# A nanobody against a Streptomyces winged helix-turn-helix regulator

The target is a winged helix-turn-helix transcriptional regulator from an unclassified Streptomyces.

Target sequence: MPEEVEEARRQMCRVLTTISGRWKMEILRLLNERTHRFGEFRHEIPQVTQHMLTKQLRELESDGLMDRTVYAEVSPRVESTLTDKARSP

Starting nanobody, numbered sequentially along the chain: QVQLQESGGGLVQPGGSLRLSCAASGSNFIVLGAGWYRQVPGKERELVATIYGGGSTKFADSARGRFTISRGNAKNTVYLQMNNLKPEDTAVYYCWSIHDGLGEEVTWGQGTQVTVSS

Backbone model:
Amino acid sequence: MPEEVEEARRQMCRVLTTISGRWKMEILRLLNERTHRFGEFRHEIPQVTQHMLTKQLRELESDGLMDRTVYAEVSPRVESTLTDKARSP
Amino acid sequence: QVQLQESGGGLVQPGGSLRLSCAASGSNFIVLGAGWYRQVPGKERELVATIYGGGSTKFADSARGRFTISRGNAKNTVYLQMNNLKPEDTAVYYCWSIHDGLGEEVTWGQGTQVTVSS
Repeated sequence: MPEEVEEARRQMCRVLTTISGRWKMEILRLLNERTHRFGEFRHEIPQVTQHMLTKQLRELESDGLMDRTVYAEVSPRVESTLTDKARSP
Repeated sequence: QVQLQESGGGLVQPGGSLRLSCAASGSNFIVLGAGWYRQVPGKERELVATIYGGGSTKFADSARGRFTISRGNAKNTVYLQMNNLKPEDTAVYYCWSIHDGLGEEVTWGQGTQVTVSS
């Protein structure tokens, strides 16, 4: 590929990564304040789709930055919480 | 858009065993957690067992040591093995599961009757 075309492709990838990173940064900001449930994220970030939010939560959990914890008592539910890794000194 | 299909209930004598099944259909979503509640008519429901997405399990005191919970190889079915059953285990057993991709909301099965009587 011509060098200019390959550089343009790399720059587009960086932009797309930055947009995804903005969703993740907002989720992490919210979690730094308190534990959240899925619906609470949707309320705080009304522009995010259910599909995209699911993807971001999976990726953050896979990266070790948050946990999704099932609480079954009283009524089964999931709460998302920052990990110690995400709070790290 | 997930439906839970429960089976395996019935009538058994004290000391007997039953295996309950809860099969999820209509979705490819990841199960974050699943489990069983039970309810005796006129009483509040009681959490019996939970299996988490990572495979760890938790049991009510009344079930510990007698019941086990597991997932099938395809991970779309959850099993509750109930051993050394007692009359106090008589109830309607409701499975539940939480799937990501569906707003992390719980889905309930329709219930299956377990009756422990001589």

All structures and changes in binding described here are computed predictions, and none has been checked by experiment.

## CDR3 and the surface around target Phe38 and Arg68

The first variant is L102Q+G103T, in CDR3 of the starting nanobody, our initial template. Leu102 grazes target Gln50, and Gly103 grazes target Phe38 and Gln50. The pair is predicted to destabilize the complex and is dropped. Thr103 hydrogen-bonds to target Arg42 and Gln50, while Gln102 makes only light contact. Binder Glu104, however, loses its salt bridge to target Arg68 and yields its place on target Phe38 and Val78 to binder Glu105. That rearrangement probably costs more than the hydrogen bonds return.

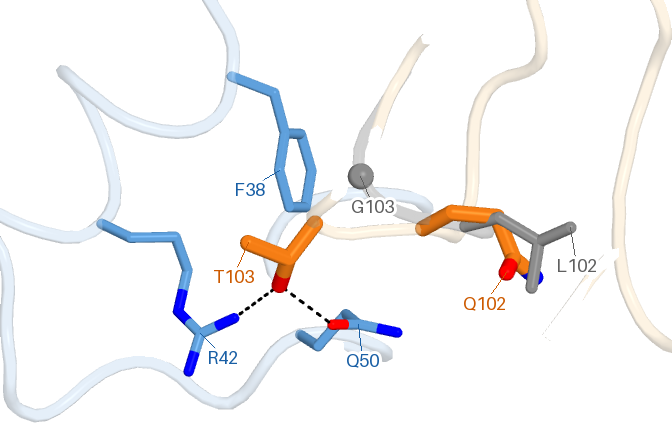
G103T and L102Q beside target Phe38, Arg42 and Gln50, with old side chains gray, new ones orange and target residues blue. Only one of the repeated predictions is pictured each time, with dashes for its possible hydrogen bonds; the text goes by what most predictions agree on, which may be fewer bonds.

I98F+E104Y puts aromatic rings into CDR3. Ile98 lies against target Pro76, Arg77 and Val78, while Glu104 touches target Phe38 and Val78 and pairs with Arg68. The prediction is a large destabilization, and the template stays. The variant cannot be placed reliably on the target, so its contacts are unknown. Lost charge at 104 and crowding at 98 are both plausible causes.

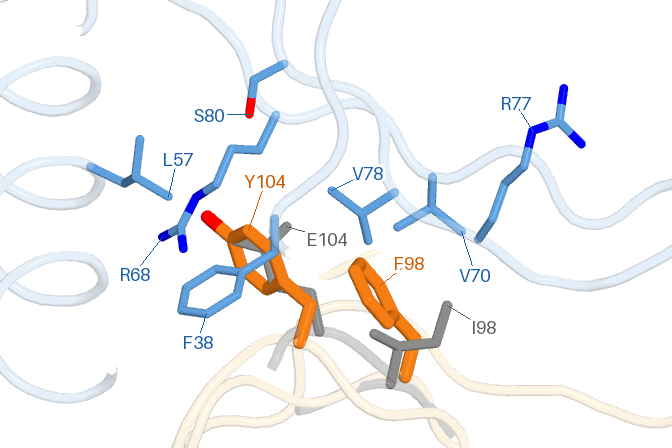
I98F and E104Y overlaid on the template's pose, near target Phe38, Arg68, Arg77 and Val78.

H99S+E104G changes His99, which has no lasting target contact, and removes the side chain that pairs with target Arg68. This is predicted to destabilize the complex severely, and no dependable binding mode emerges. Glu104 is the likelier loss, since glycine supplies neither charge nor packing, though His99 could help shape the loop.

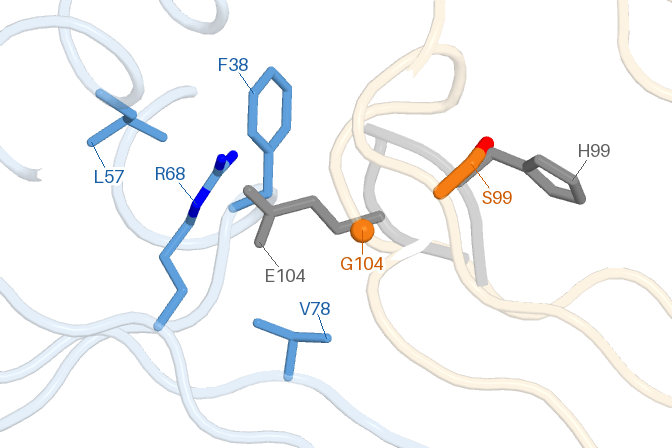
E104G and H99S with target Phe38, Leu57, Arg68 and Val78.

## CDR2 and CDR3 along the target's hairpin

Y52T+I98V shortens two side chains facing the target's strands and their connecting loop. Tyr52 of CDR2 rests on target Val70, and Ile98 spans target Pro76 to Val78. Predicted stability is essentially unchanged, so the template is kept. Thr52 has no persistent partner, and Val98 retains only target Val78. Binder Leu47 also leaves target Glu73, and binder Thr50 leaves target Ala72. Apparently this packing can be thinned at little cost.

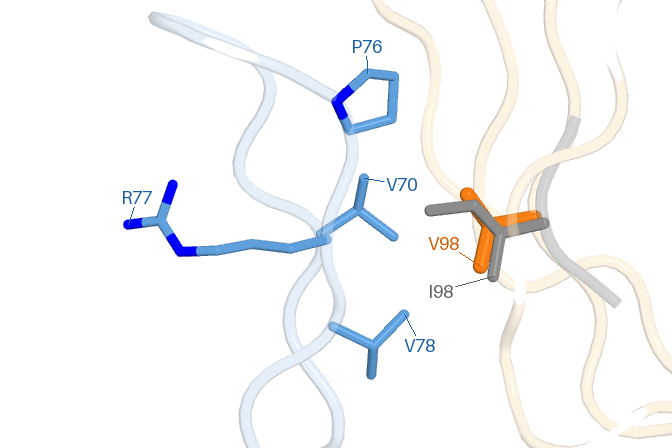
I98V with target Val70, Pro76, Arg77 and Val78.

In H99D+G101L+V106P, His99 starts without a steady partner, Gly101 bonds through its backbone to target Gln50, and Val106 sits on target Pro76. The set is predicted to be neutral and is not adopted. Asp99 stays free, Leu101 keeps the backbone bond, and Pro106 still covers target Pro76, which probably explains the tolerance. Binder Asp100 gains a backbone hydrogen bond to target Thr54, while binder Tyr37 loses its bond to target Val74 and binder Thr50 comes off target Ala72.

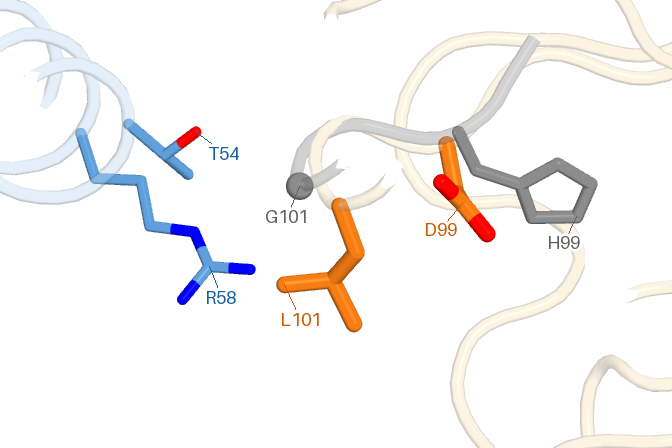
G101L and H99D with target Thr54 and Arg58.

Y52F+E104G takes the hydroxyl off the ring that touches target Val70 and removes the glutamate at target Phe38 and Arg68. A sharp destabilization is predicted, with no trustworthy pose. Since threonine was tolerated at 52, suspicion again falls on the loss of Glu104, although it is not tested alone.

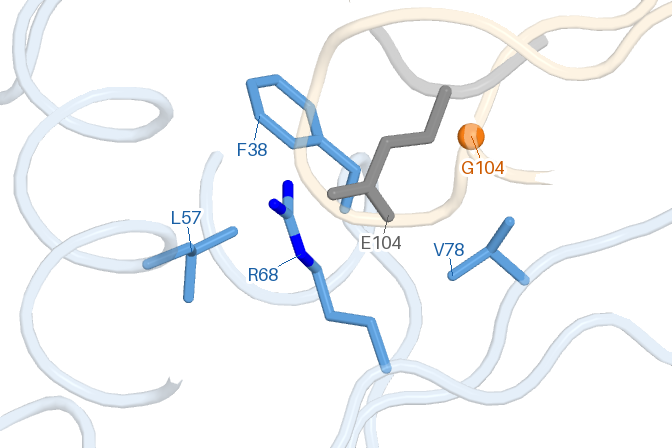
E104G superposed on the template's pose, with target Phe38, Leu57, Arg68 and Val78.

## The loops around target Gln50, Thr54 and Arg58

F29G+G103T changes Phe29 in CDR1, which has no stable target contact, and Gly103, which brushes target Phe38 and Gln50. This variant is predicted to stabilize the complex and becomes the template. The new residues touch only lightly, Gly29 at target Arg58 and Thr103 at target Phe38 and Gln50. Nearby, binder Gly101 gains a backbone hydrogen bond to target Thr54, and binder Glu105 forms a salt bridge with target Arg37. Binder Glu104 leaves target Val78 but keeps its salt bridge. The benefit seems to come from resettled loops and cannot be assigned to either substitution.

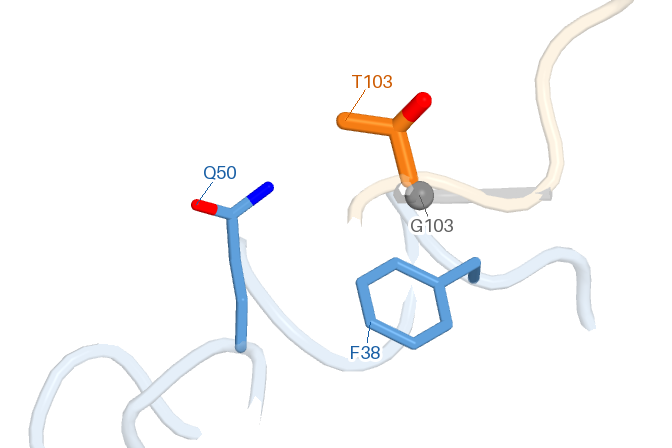
G103T with target Phe38 and Gln50.

T50N+Y52E+D100G alters both CDR2 and CDR3. Thr50 contacts target Ala72, and Tyr52 contacts target Val70. Asp100 lies against target Thr54 and forms salt bridges with target Arg58 and Arg68. The complex is predicted to be far less stable, and its geometry is uncertain. Removing the carboxylate between the arginines is the most obvious explanation, though a charge beside target Val70 may add to it.

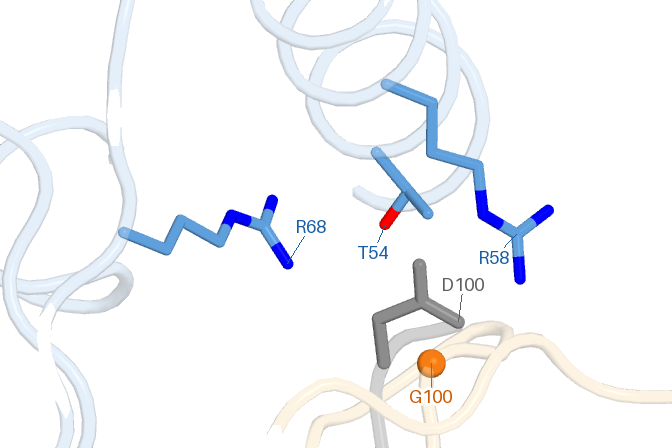
D100G with target Thr54, Arg58 and Arg68.

I98L+D100P replaces the same aspartate along with the isoleucine on target Pro76 to Val78. It is predicted to destabilize the complex greatly, leaving no interpretable interface. Proline cannot pair with arginine and restricts the backbone, and leucine's different branching may also fit poorly.

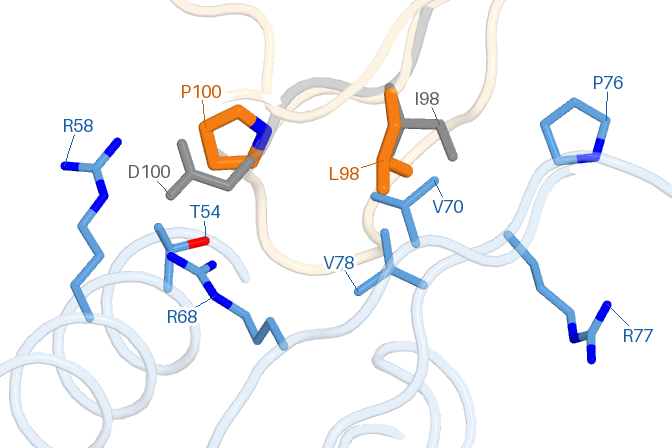
I98L and D100P placed on the template's pose, near target Arg58, Arg68, Pro76 and Val78.

Next comes I30D+G101Y+E104D. Ile30 leans on target Arg58, the Gly101 backbone bonds to target Thr54, and Glu104 engages target Phe38 and Arg68. Predicted stability falls steeply, and no convincing arrangement is found. Aspartate keeps the charge at 104 but may be too short to reach its partner. Lost packing at 30 or bulk at 101 could equally be responsible.

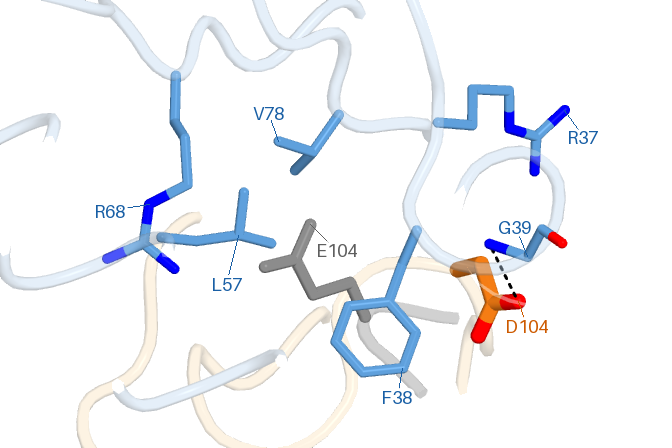
E104D with target Arg37, Phe38, Arg68 and Val78.

## CDR1 and its neighbors at target Arg58, Val70 and Val78

L32E+E105D changes Leu32, which nestles against target Arg68 and Val78, and shortens Glu105, the partner of target Arg37. The pair is predicted to be strongly destabilizing, with the nanobody's position unresolved. Despite the nearby arginine, position 32 probably needs a nonpolar side chain, because burying a carboxylate against valine is costly. The shorter reach of Asp105 may also matter.

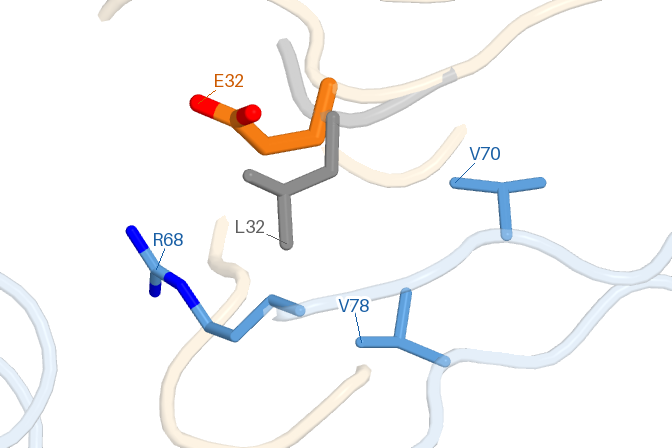
L32E overlaid on the template's pose, with target Arg68, Val70 and Val78.

I30L+G33S reshapes the side chain on target Arg58 and adds one at Gly33, which just reaches target Val70. These modest changes are predicted to destabilize the complex heavily. There are no reliable contacts to explain why, though position 33 may lack room for a side chain.

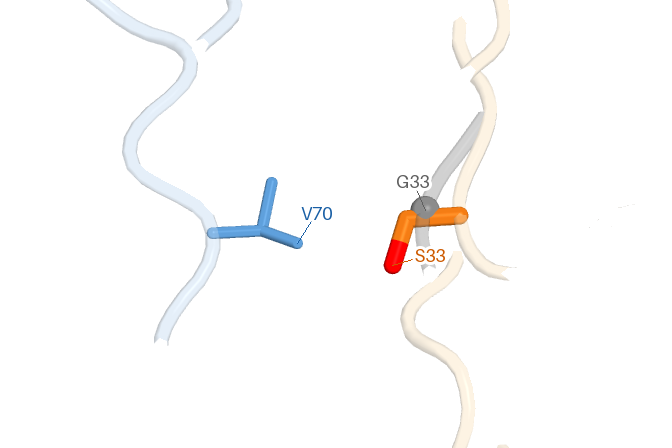
G33S superposed on the template's pose, beside target Val70.

G29Y+G101Q enlarges two glycines, Gly29 at the edge of target Arg58 and Gly101 with its backbone bond to target Thr54. The computed complex is much less stable and has no well-defined pose. The starting design accommodated phenylalanine at 29, and an earlier variant accommodated leucine at 101, so size alone is a weak explanation. The loops of this template may be less forgiving.

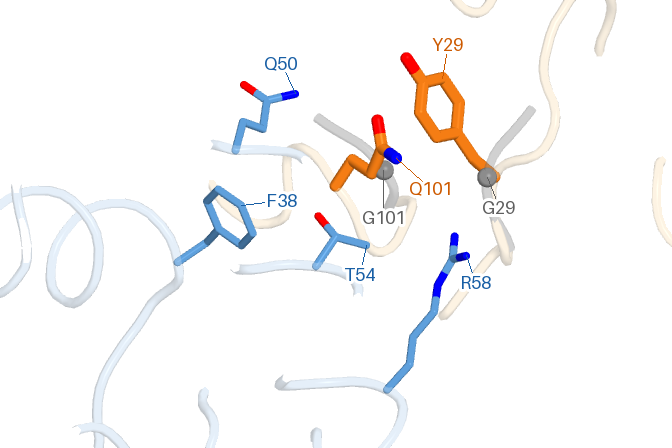
G101Q and G29Y with target Phe38, Gln50, Thr54 and Arg58.

Y52G+L102Q removes the ring on target Val70 and replaces Leu102, whose backbone in this template bonds to target Gln50. It is predicted to stabilize the complex and is carried forward as the template. Gly52 only skims target Val70, Gln102 lightly touches target Phe38, Gln50 and Thr54, and binder Gly101 loses its bond to target Thr54. These contacts do not account for the gain. Gln102 and Thr103, unfavorable together in the first variant, now coexist with Glu104 still in place, so their effect may depend on the residues at 29 and 52.

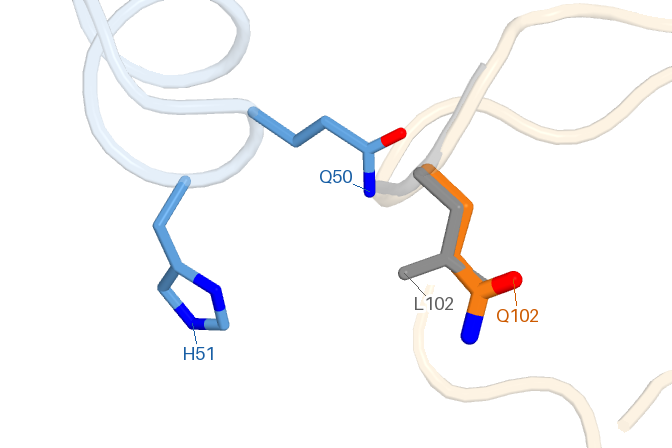
L102Q with target Gln50 and His51.

G29L+D100N enlarges the glycine near target Arg58 and converts the aspartate between target Arg58 and Arg68 into an amide. A large destabilization is predicted, without a credible binding geometry. Asparagine is nearly the same shape as aspartate, which suggests that charge matters at 100, although Leu29 may share the blame.

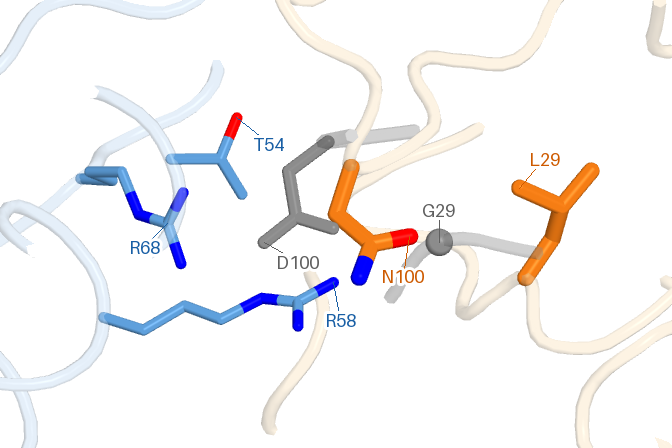
D100N and G29L placed on the template's pose, with target Thr54, Arg58 and Arg68.

L32E+G33D introduces adjacent acids where Leu32 meets target Arg68 and Val78 and Gly33 approaches target Val70. This is predicted to destabilize the complex profoundly, and the interface cannot be modelled with confidence. The target's valines would offer these charges little compensation for lost water, consistent with the earlier L32E variant.

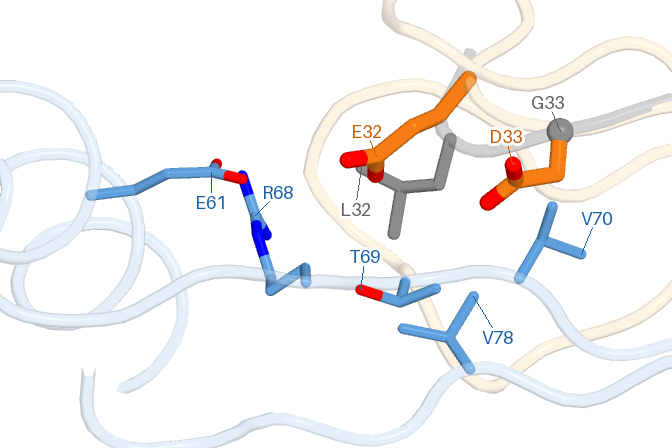
L32E and G33D overlaid on the template's pose, near target Glu61, Arg68, Val70 and Val78.

N28D+G52A+V106P involves all three CDRs. Asn28 and Gly52 make glancing contact with target Arg58 and Val70, respectively, and Val106 rests on target Pro76. The combination is predicted to stabilize the complex and becomes the template. Each new residue keeps its predecessor's contact, so the cause is not evident. Asp28 may attract target Arg58, while alanine and proline may stiffen their loops. V106P also appeared in a neutral variant, and no substitution can be credited alone.

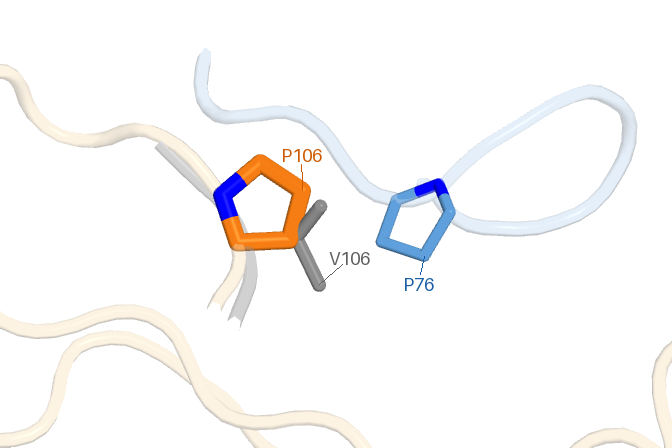
V106P against target Pro76.

## The whole interface

The best design is this last template, N28D+F29G+Y52A+L102Q+G103T+V106P relative to the start. It is predicted to form a far more stable complex than the starting nanobody, and its interface is modelled with confidence.

Final sequence: QVQLQESGGGLVQPGGSLRLSCAASGSDGIVLGAGWYRQVPGKERELVATIAGGGSTKFADSARGRFTISRGNAKNTVYLQMNNLKPEDTAVYYCWSIHDGQTEEPTWGQGTQVTVSS

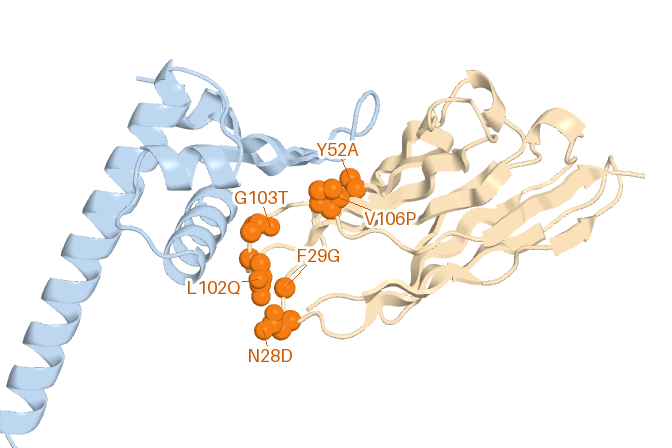
The final complex, with the target pale blue, the binder pale orange and side chains that differ from the start as orange spheres.

The predictions favor an acidic CDR3 facing the target's arginines. Binder Asp100 pairs with target Arg58 and Arg68, binder Glu104 with target Arg68 beside Phe38, and binder Glu105 with target Arg37. They also favor nonpolar cover for the hairpin: binder Leu32, Leu47, Trp96, Ile98, Pro106 and Trp108 lie over target Val70, Ala72, Pro76 and Val78. Framework Tyr37 hydrogen-bonds to the backbone of target Ala72 and Val74, and binder Ile30 rests on target Arg58. Binder positions 37, 47, 96 and 108 were never varied, so their roles are inferred from the models alone.

The predicted gains come from combinations at the binder's lightly engaged edges: aspartate at 28, small residues at 29 and 52, and polar ones at 102 and 103, provided Glu104 keeps its salt bridge. The predictions argue against replacing Asp100 or Glu104, even with close relatives, putting an acid at 32, or altering Ile30 or Gly33, though each of these cautions rests on variants with more than one substitution.